# Editing a minibinder against LolA

The target was the cell envelope biogenesis protein LolA from Hyphomicrobiales.

Target sequence: MSRKTFPLLAGFVATLTLASSAFGQTPPVRPAAPAPKAPAPAATAGKQDTTPPTLDRVNGYFNGIKGLQADFTQIAPDGRRFGGVLYLLRPGRMRFEYAPPATLEVVADGRSVSIRDRKLKTQDVYFIGQTPLKFLLAPKIDVAKDSKVTDLKRVGADIVLSLEDKSTLGGTSRIRVNFDGDSHALKEWTVTDPQGNDTRVMLSNLNLAAMPDRSLFLIEEQKIVEPKN

Starting binder: MKKDEKLSIDVEKLRKEVDEAVEDYKKNGKNPSSAYEKLKKMFESFDNPEDIRVFHEIVKEVLKEHGLLPVFFFFFFFQLLLNLQ

Backbone model:
Amino acid sequence: MSRKTFPLLAGFVATLTLASSAFGQTPPVRPAAPAPKAPAPAATAGKQDTTPPTLDRVNGYFNGIKGLQADFTQIAPDGRRFGGVLYLLRPGRMRFEYAPPATLEVVADGRSVSIRDRKLKTQDVYFIGQTPLKFLLAPKIDVAKDSKVTDLKRVGADIVLSLEDKSTLGGTSRIRVNFDGDSHALKEWTVTDPQGNDTRVMLSNLNLAAMPDRSLFLIEEQKIVEPKN
Amino acid sequence: MKKDEKLSIDVEKLRKEVDEAVEDYKKNGKNPSSAYEKLKKMFESFDNPEDIRVFHEIVKEVLKEHGLLPVFFFFFFFQLLLNLQ
Repeated sequence: MSRKTFPLLAGFVATLTLASSAFGQTPPVRPAAPAPKAPAPAATAGKQDTTPPTLDRVNGYFNGIKGLQADFTQIAPDGRRFGGVLYLLRPGRMRFEYAPPATLEVVADGRSVSIRDRKLKTQDVYFIGQTPLKFLLAPKIDVAKDSKVTDLKRVGADIVLSLEDKSTLGGTSRIRVNFDGDSHALKEWTVTDPQGNDTRVMLSNLNLAAMPDRSLFLIEEQKIVEPKN
Repeated sequence: MKKDEKLSIDVEKLRKEVDEAVEDYKKNGKNPSSAYEKLKKMFESFDNPEDIRVFHEIVKEVLKEHGLLPVFFFFFFFQLLLNLQ
């Protein structure tokens, strides 16, 4: 109703935030190596695993991801859709490569997250540890230590984890993560920002065997243009 | 001189309006939505990339002066940048 001002992937962005005090990052080098994609297993119908999920197993699902390449769809609170390719090389390295005509670039280099707009010539840099993305990027993920677990249950074909995080910039955020209930593959997450706006990121064509090239995760330093001062 | 005298925006007026929006946030029990709505409307008034970049930097400066940069920075700026895609 009143959130039409956030046509937005706050959840994805909220999962990426923080650390404008980071300077001196080297420019990234753009690789050209595509990786094959692996589809999510389709073994859901009539064969549901009813074992109650545990936090130890969930930690294992996260920490078991070493490399990943997937297509992503990001849905803003007002329903606008953005897509592209997600590259992940845990710990700490991640790239959201938005499909044209978007000019955004989001890169985590193992320490910091850079959000850059190539058309507007802006760049904002955050420390990973101050962002909701630590749930996916931390060297050793322990969801109960890293955040407040508010729920963990099976919902339909999914295992759904709900987290609350007070350490992110902007106040308390909430994260809901869906894993496939049988394969345990990461399917999607929704971040709710402190203003109540949801941003949903859905993954498809997952390739968990991918080991993306490290050059994908270099933060390009933009020249500081002299607007004033 | 052209970079300091851009005719698309009045930097002093813009900074004053940003400061007022941040002051309203502080007075309204720190409800980020009120400041967000004012700043969003200002952001949407710009058509060219250079004005948007200047606005971006001014808001960062004002938020930093008020000790609020971490509170607003992620959700406000990234969301607005995505809105321009």

Every structure and change in binding described here was predicted by computation, and none was measured.

## Step 1: F74Y

Predicted affinity following F74Y turned out about the same, so the starting design remained the incumbent. F74, in the binder's last helix, had rested against target Y126. In a shifted pose, the tyrosine also reached target I115, T131 and P132. This largely hydrophobic patch appeared to accept either ring.

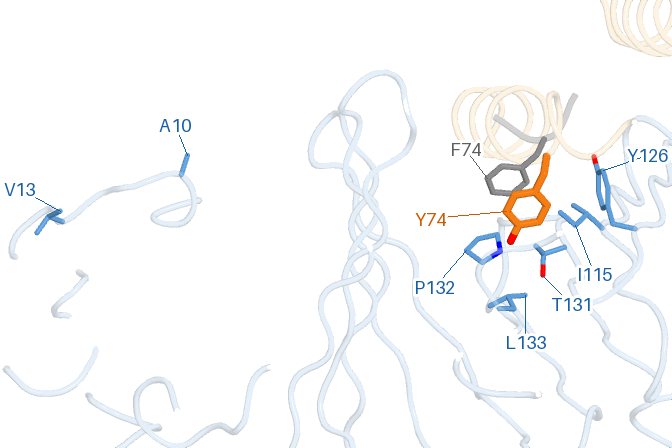
F74Y near target I115, Y126, T131 and P132, with the old side chain gray, the new one orange and target residues blue. The close-ups each come from a single predicted structure, whose polar contacts are dashed; only those that persist from model to model count as bonds in the text.

## Step 2: I52V

The I52V variant's engagement with the target likely held steady, and the incumbent stayed. Position 52, in the binder's fourth helix, met target L120 before and after, although the pose moved. The smaller valine seemed sufficient for this hydrophobic contact.

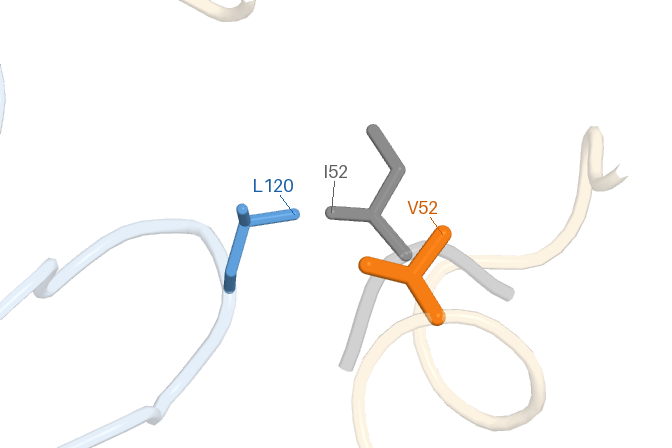
I52V beside target L120.

## Step 3: Q79R and L82N

The predicted affinity class for Q79R with L82N was compromised, and both were dropped. Binder Q79 had grazed target D193, while L82 lay against target V13, Y98 and L104. The variant could not be placed reliably. Putting a polar amide among hydrophobic neighbors may have been costly, but the arginine could also have been responsible.

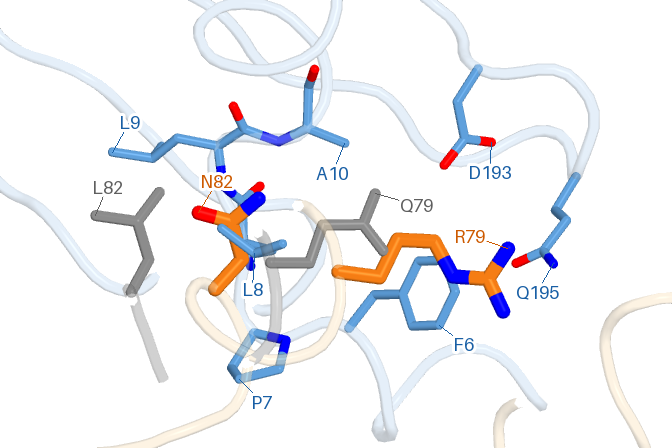
Q79R and L82N laid onto the earlier pose, with target F6 through A10, D193 and Q195.

## Step 4: I52L

With I52L, the modelled complex seemed just as tightly bound, and the incumbent stayed. Leucine kept the contact with target L120. A shift brought binder V71 to target S167 and binder F75 to target V191, without evident benefit. Position 52 thus tolerated all the aliphatic side chains tried.

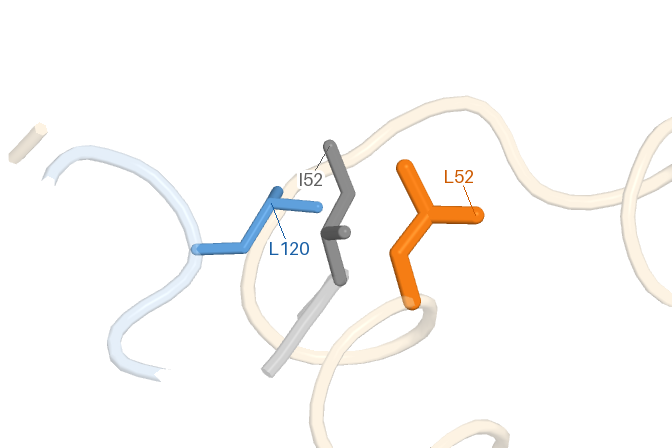
I52L beside target L120.

## Step 5: K2N and L84T

Predicted affinity following K2N and L84T turned out higher, making this the incumbent. Binder position 2 had no stable target contact in either form. L84 had only brushed target L120, whereas the shorter, branched threonine settled against it. As the pose moved, binder P32, V71 and F75 gained target Q195, Q130 and V191, respectively. The contacts pointed toward L84T, though neither edit was tested alone.

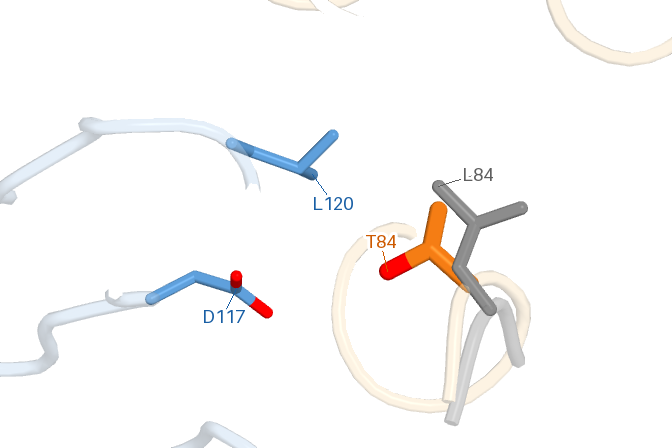
L84T with target D117 and L120.

## Step 6: R53K, P70Q and Q85M

Engagement of the R53K, P70Q and Q85M variant likely faded sharply, and it was discarded. Binder R53 and P70 had made only glancing contacts. The terminal Q85, however, had lain against target F82, A102 and L104 and hydrogen-bonded to target T103 and D117. Methionine lacks the amide for such bonds, which may partly explain why no dependable pose emerged.

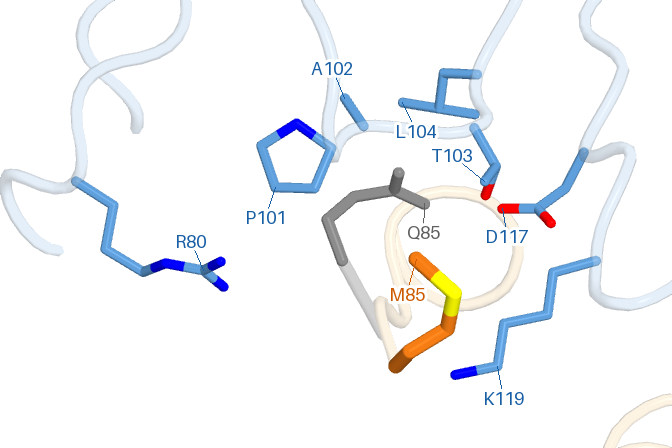
Q85M laid onto the earlier pose, near target A102, T103, L104 and D117.

## Step 7: S33N, F74M and Q85R

The predicted affinity class for S33N, F74M and Q85R was severely compromised, so the incumbent stayed. Binder S33 had skimmed target Q195, and F74 had by then nestled among target I115, Y126, T131 and P132. The variant's placement was uncertain. Losing that flat ring or replacing Q85's amide with a long, charged group could each have hurt.

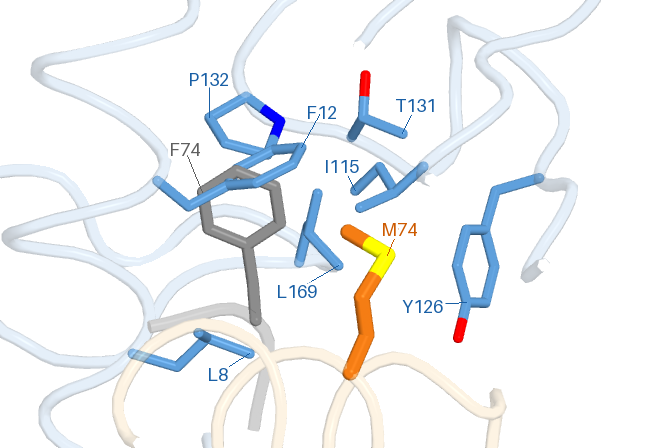
F74M near target I115, Y126, T131 and P132.

## Step 8: P32L, N83R and T84D

With P32L, N83R and T84D, the modelled complex seemed more loosely bound, and the edits were dropped. Binder L32 still met target Q195, but R83 lost asparagine's faint contacts with target D78 and R80. Binder D84 traded target L120 for a salt bridge to K119. In the shifted pose, binder V71 lost target Q130, and binder F75 lost P132 and V191. The new charge pair apparently could not offset the lost packing.

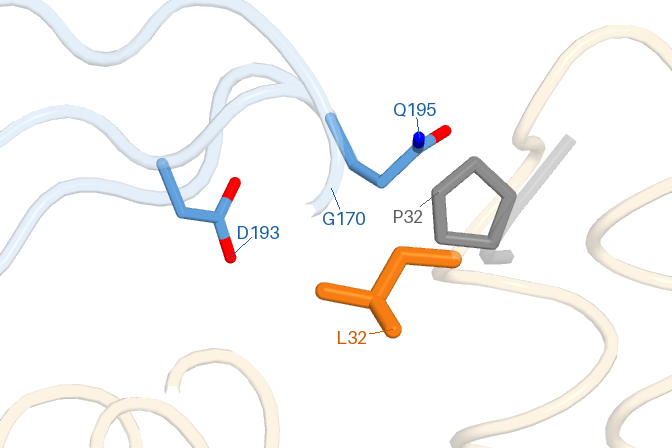
P32L with target G170, D193 and Q195.

## Step 9: S33A, H56K and F75L

Predicted affinity following S33A, H56K and F75L turned out far lower, and none was kept. Binder S33 had been peripheral, but H56 had leaned on target T122 and hydrogen-bonded to D124. Binder F75 had spanned target P132, S173, V191, D193 and P194. No reliable pose emerged, plausibly because lysine could not reproduce histidine's geometry or leucine could not fill the ring's space.

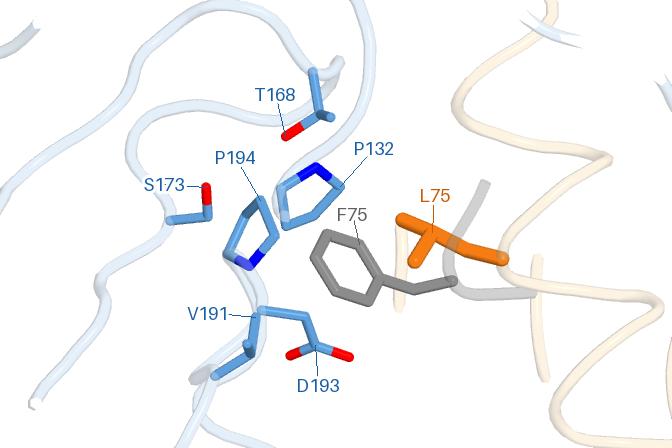
F75L laid onto the earlier pose, among target P132, S173, V191, D193 and P194.

## Step 10: Y36F, F72L and L81I

Engagement of the Y36F, F72L and L81I variant likely intensified, and it became the incumbent. Binder Y36 had lacked a stable partner, whereas the less polar F36 met target F6. Binder L72 kept the contact with target L169, and position 81 moved from target L104 to D117. The pose shifted, bringing binder K40 and F76 to target F6 and binder F75 from V191 to L9. Hydrophobic contact with the target's N-terminal segment may have helped, but no edit could be credited individually.

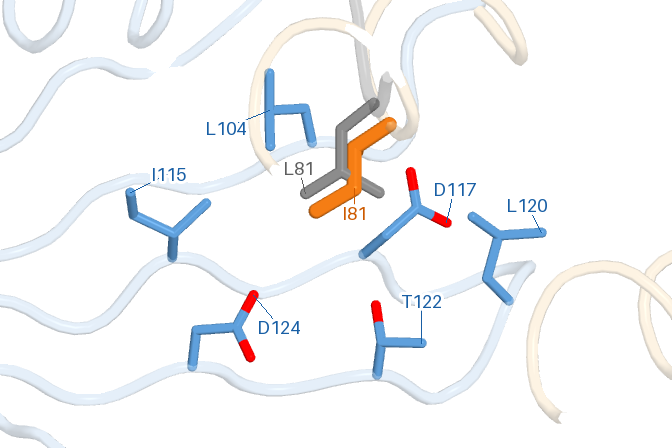
L81I with the old binder laid onto the new pose, near target L104, I115 and D117.

## Step 11: K40A and F75L

The predicted affinity class for K40A with F75L was badly compromised, and the incumbent stayed. Binder K40 had rested on target F6, and binder F75 on target P7, L9 and A10. Both replacements offered less nonpolar surface, and the variant could not be positioned with confidence. F75L recurred from step 9, making it the stronger suspect.

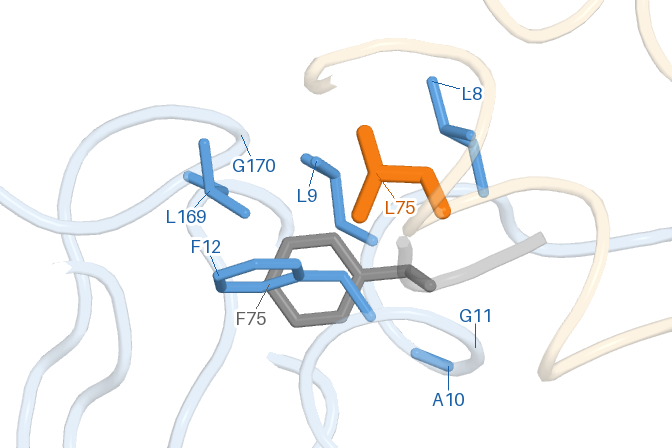
F75L near target L8 through F12, L169 and G170.

## Step 12: F36W, F78L and T84V

With F36W, F78L and T84V, the modelled complex seemed more loosely bound, and all were rejected. The bulkier binder W36 lost target F6, while V84 kept target L120. Binder F78 had contacted target L9, L104 and I115, but leucine only grazed I115. Binder I81 picked up target L104, though binder R53 and F75 lost contacts. The weaker packing at 78 offered one plausible explanation.

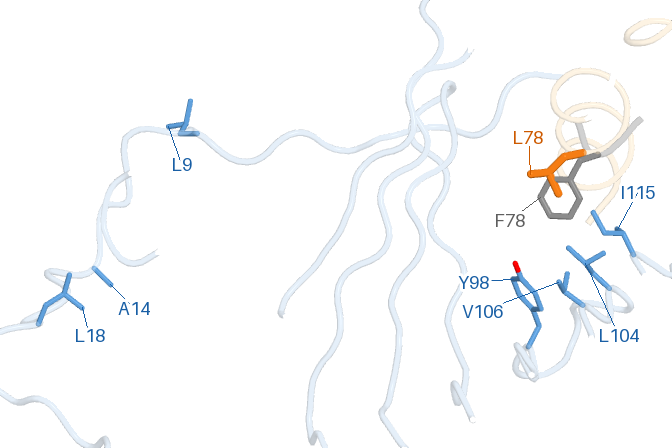
F78L near target L9, L104, V106 and I115.

## Step 13: F36L, K40E and Q85N

Predicted affinity following F36L, K40E and Q85N turned out much lower, leaving the incumbent in place. Binder F36 and K40 had both touched target F6. Binder Q85 had hydrogen-bonded to target D117 and the backbone of T103 and L104. Asparagine retained the amide but may have been too short to reach them. With several edits and no trustworthy pose, the cause remained open.

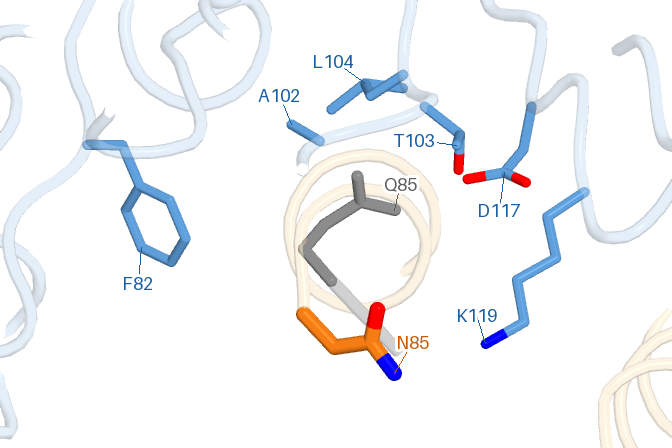
Q85N laid onto the earlier pose, near target F82, T103, L104 and D117.

## Step 14: P32T and F75L

Engagement of the P32T and F75L variant likely faded greatly, and it was discarded. Binder position 32 lost only a marginal contact with target Q195. In a shifted pose, binder L75 gave up target P7, L9 and A10 and merely brushed L169. F75L had now accompanied large predicted losses alongside different edits, suggesting that the ring mattered.

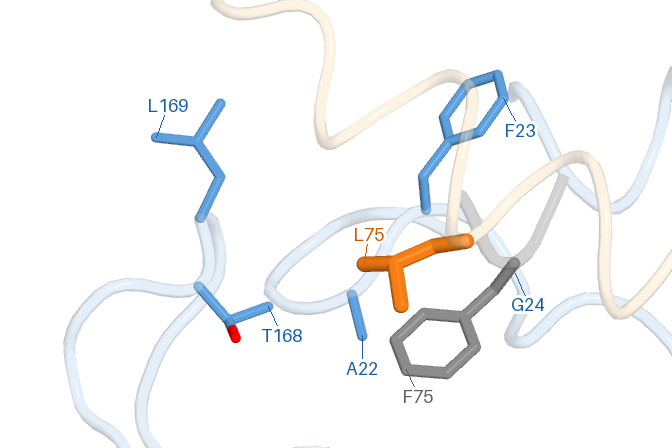
F75L with the old binder laid onto the new pose, near target F23, T168 and L169.

## Step 15: K40F

The predicted affinity class for K40F was improved, and it became the incumbent. Binder K40, in the third helix, had touched target F6, yet the phenylalanine had no lasting target contact. The pose shifted: binder F75 left target L9 and regained V191, while binder F76 lost target F6. The gain belonged to this single edit, but direct contacts did not explain it.

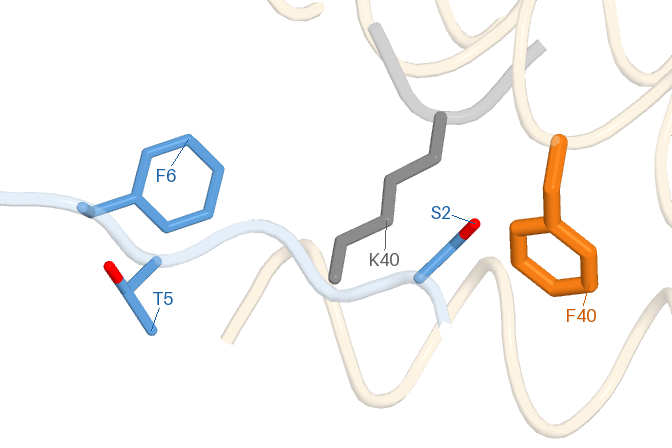
K40F with target S2, T5 and F6.

## Step 16: E20D, V71G and L82A

With E20D, V71G and L82A, the modelled complex seemed far more loosely bound, and the incumbent stayed. Binder position 20 had no stable target contact either way. Binder V71 had fitted against target Y126, Q130 and L169, which glycine only skimmed. Binder A82 lost the backbone hydrogen bond to target R80. Contacts gained nearby with target L169 and Y126 did not compensate. Glycine may have both left a gap and loosened the helix.

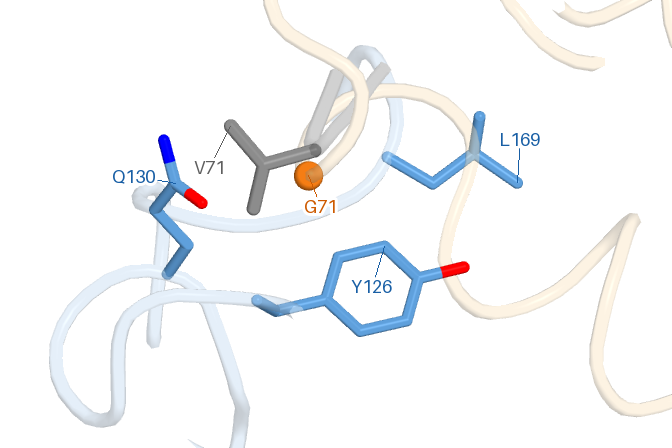
V71G with target Y126, Q130 and L169.

## Step 17: Q79N and L82A

Predicted affinity following Q79N and L82A turned out far lower, and both were dropped. Binder Q79 had lightly touched target P77, D193 and T199, and binder L82 had bonded to target R80 through its backbone. The variant had no reliable placement. Alanine has the same backbone groups, so any harm from it was presumably indirect, perhaps through lost bulk that positioned the helix end.

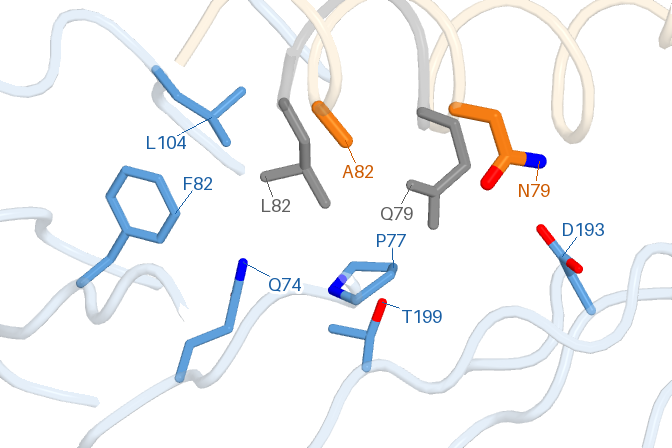
L82A and Q79N laid onto the earlier pose, near target P77, F82, L104, D193 and T199.

## Step 18: L82F and N83Y

Engagement of the L82F and N83Y variant likely faded steeply, and it was rejected. The binder's new F82 kept the backbone bond to target R80 and reached target Q74, F82, Y98 and L104. Binder Y83 exchanged a faint contact with target R80 for one with R3. The pose shifted, and the added contacts did not explain the loss.

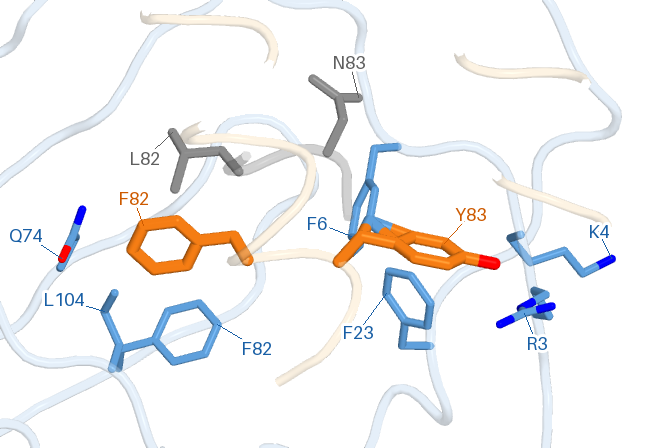
L82F and N83Y with target R3, Q74, F82 and L104.

## What LolA wants from a binder

The best design came from step 15 and carried K2N, Y36F, K40F, F72L, L81I and L84T. It had a confidently modelled interface and was predicted to bind far better than the starting design.

Final binder: MNKDEKLSIDVEKLRKEVDEAVEDYKKNGKNPSSAFEKLFKMFESFDNPEDIRVFHEIVKEVLKEHGLLPVLFFFFFFQLILNTQ

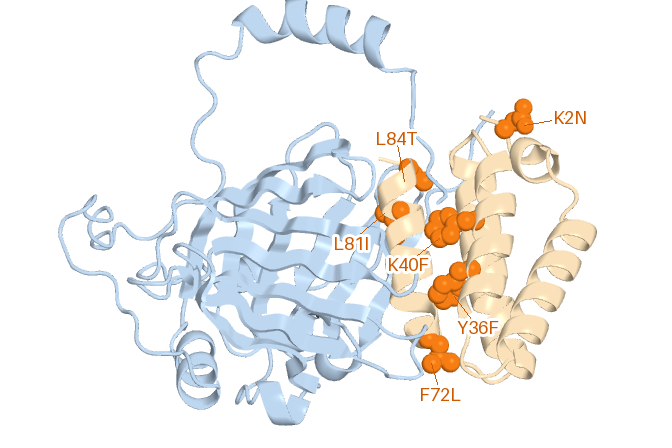
The final complex, with the target pale blue, the binder pale orange and side chains that differ from the start as orange spheres.

The predictions favored a hydrophobic last helix on the binder. Position 74 accepted phenylalanine or tyrosine against target I115, Y126, T131 and P132. They favored keeping binder F75 against target P132, V191 and P194, and binder F78 against I115, with binder V71 and L72 covering target L169.

Polar anchors flanked this core. The favored designs kept binder Q85 bonded to target D117 and the T103 and L104 backbone, binder H56 and K60 paired with target D124, and binder L82's backbone bonded to target R80. Target L120 suited an aliphatic residue at binder position 52 and threonine at 84. Phenylalanine was favored at binder position 40 despite lacking a steady target contact.

The predictions disfavored variants that shrank binder V71, F75 or F78, or replaced F74's ring, H56, L82 or Q85. Those edits always came with others, so each warning remains an inference. An added salt bridge or extra aromatic contacts did not guarantee better predicted binding.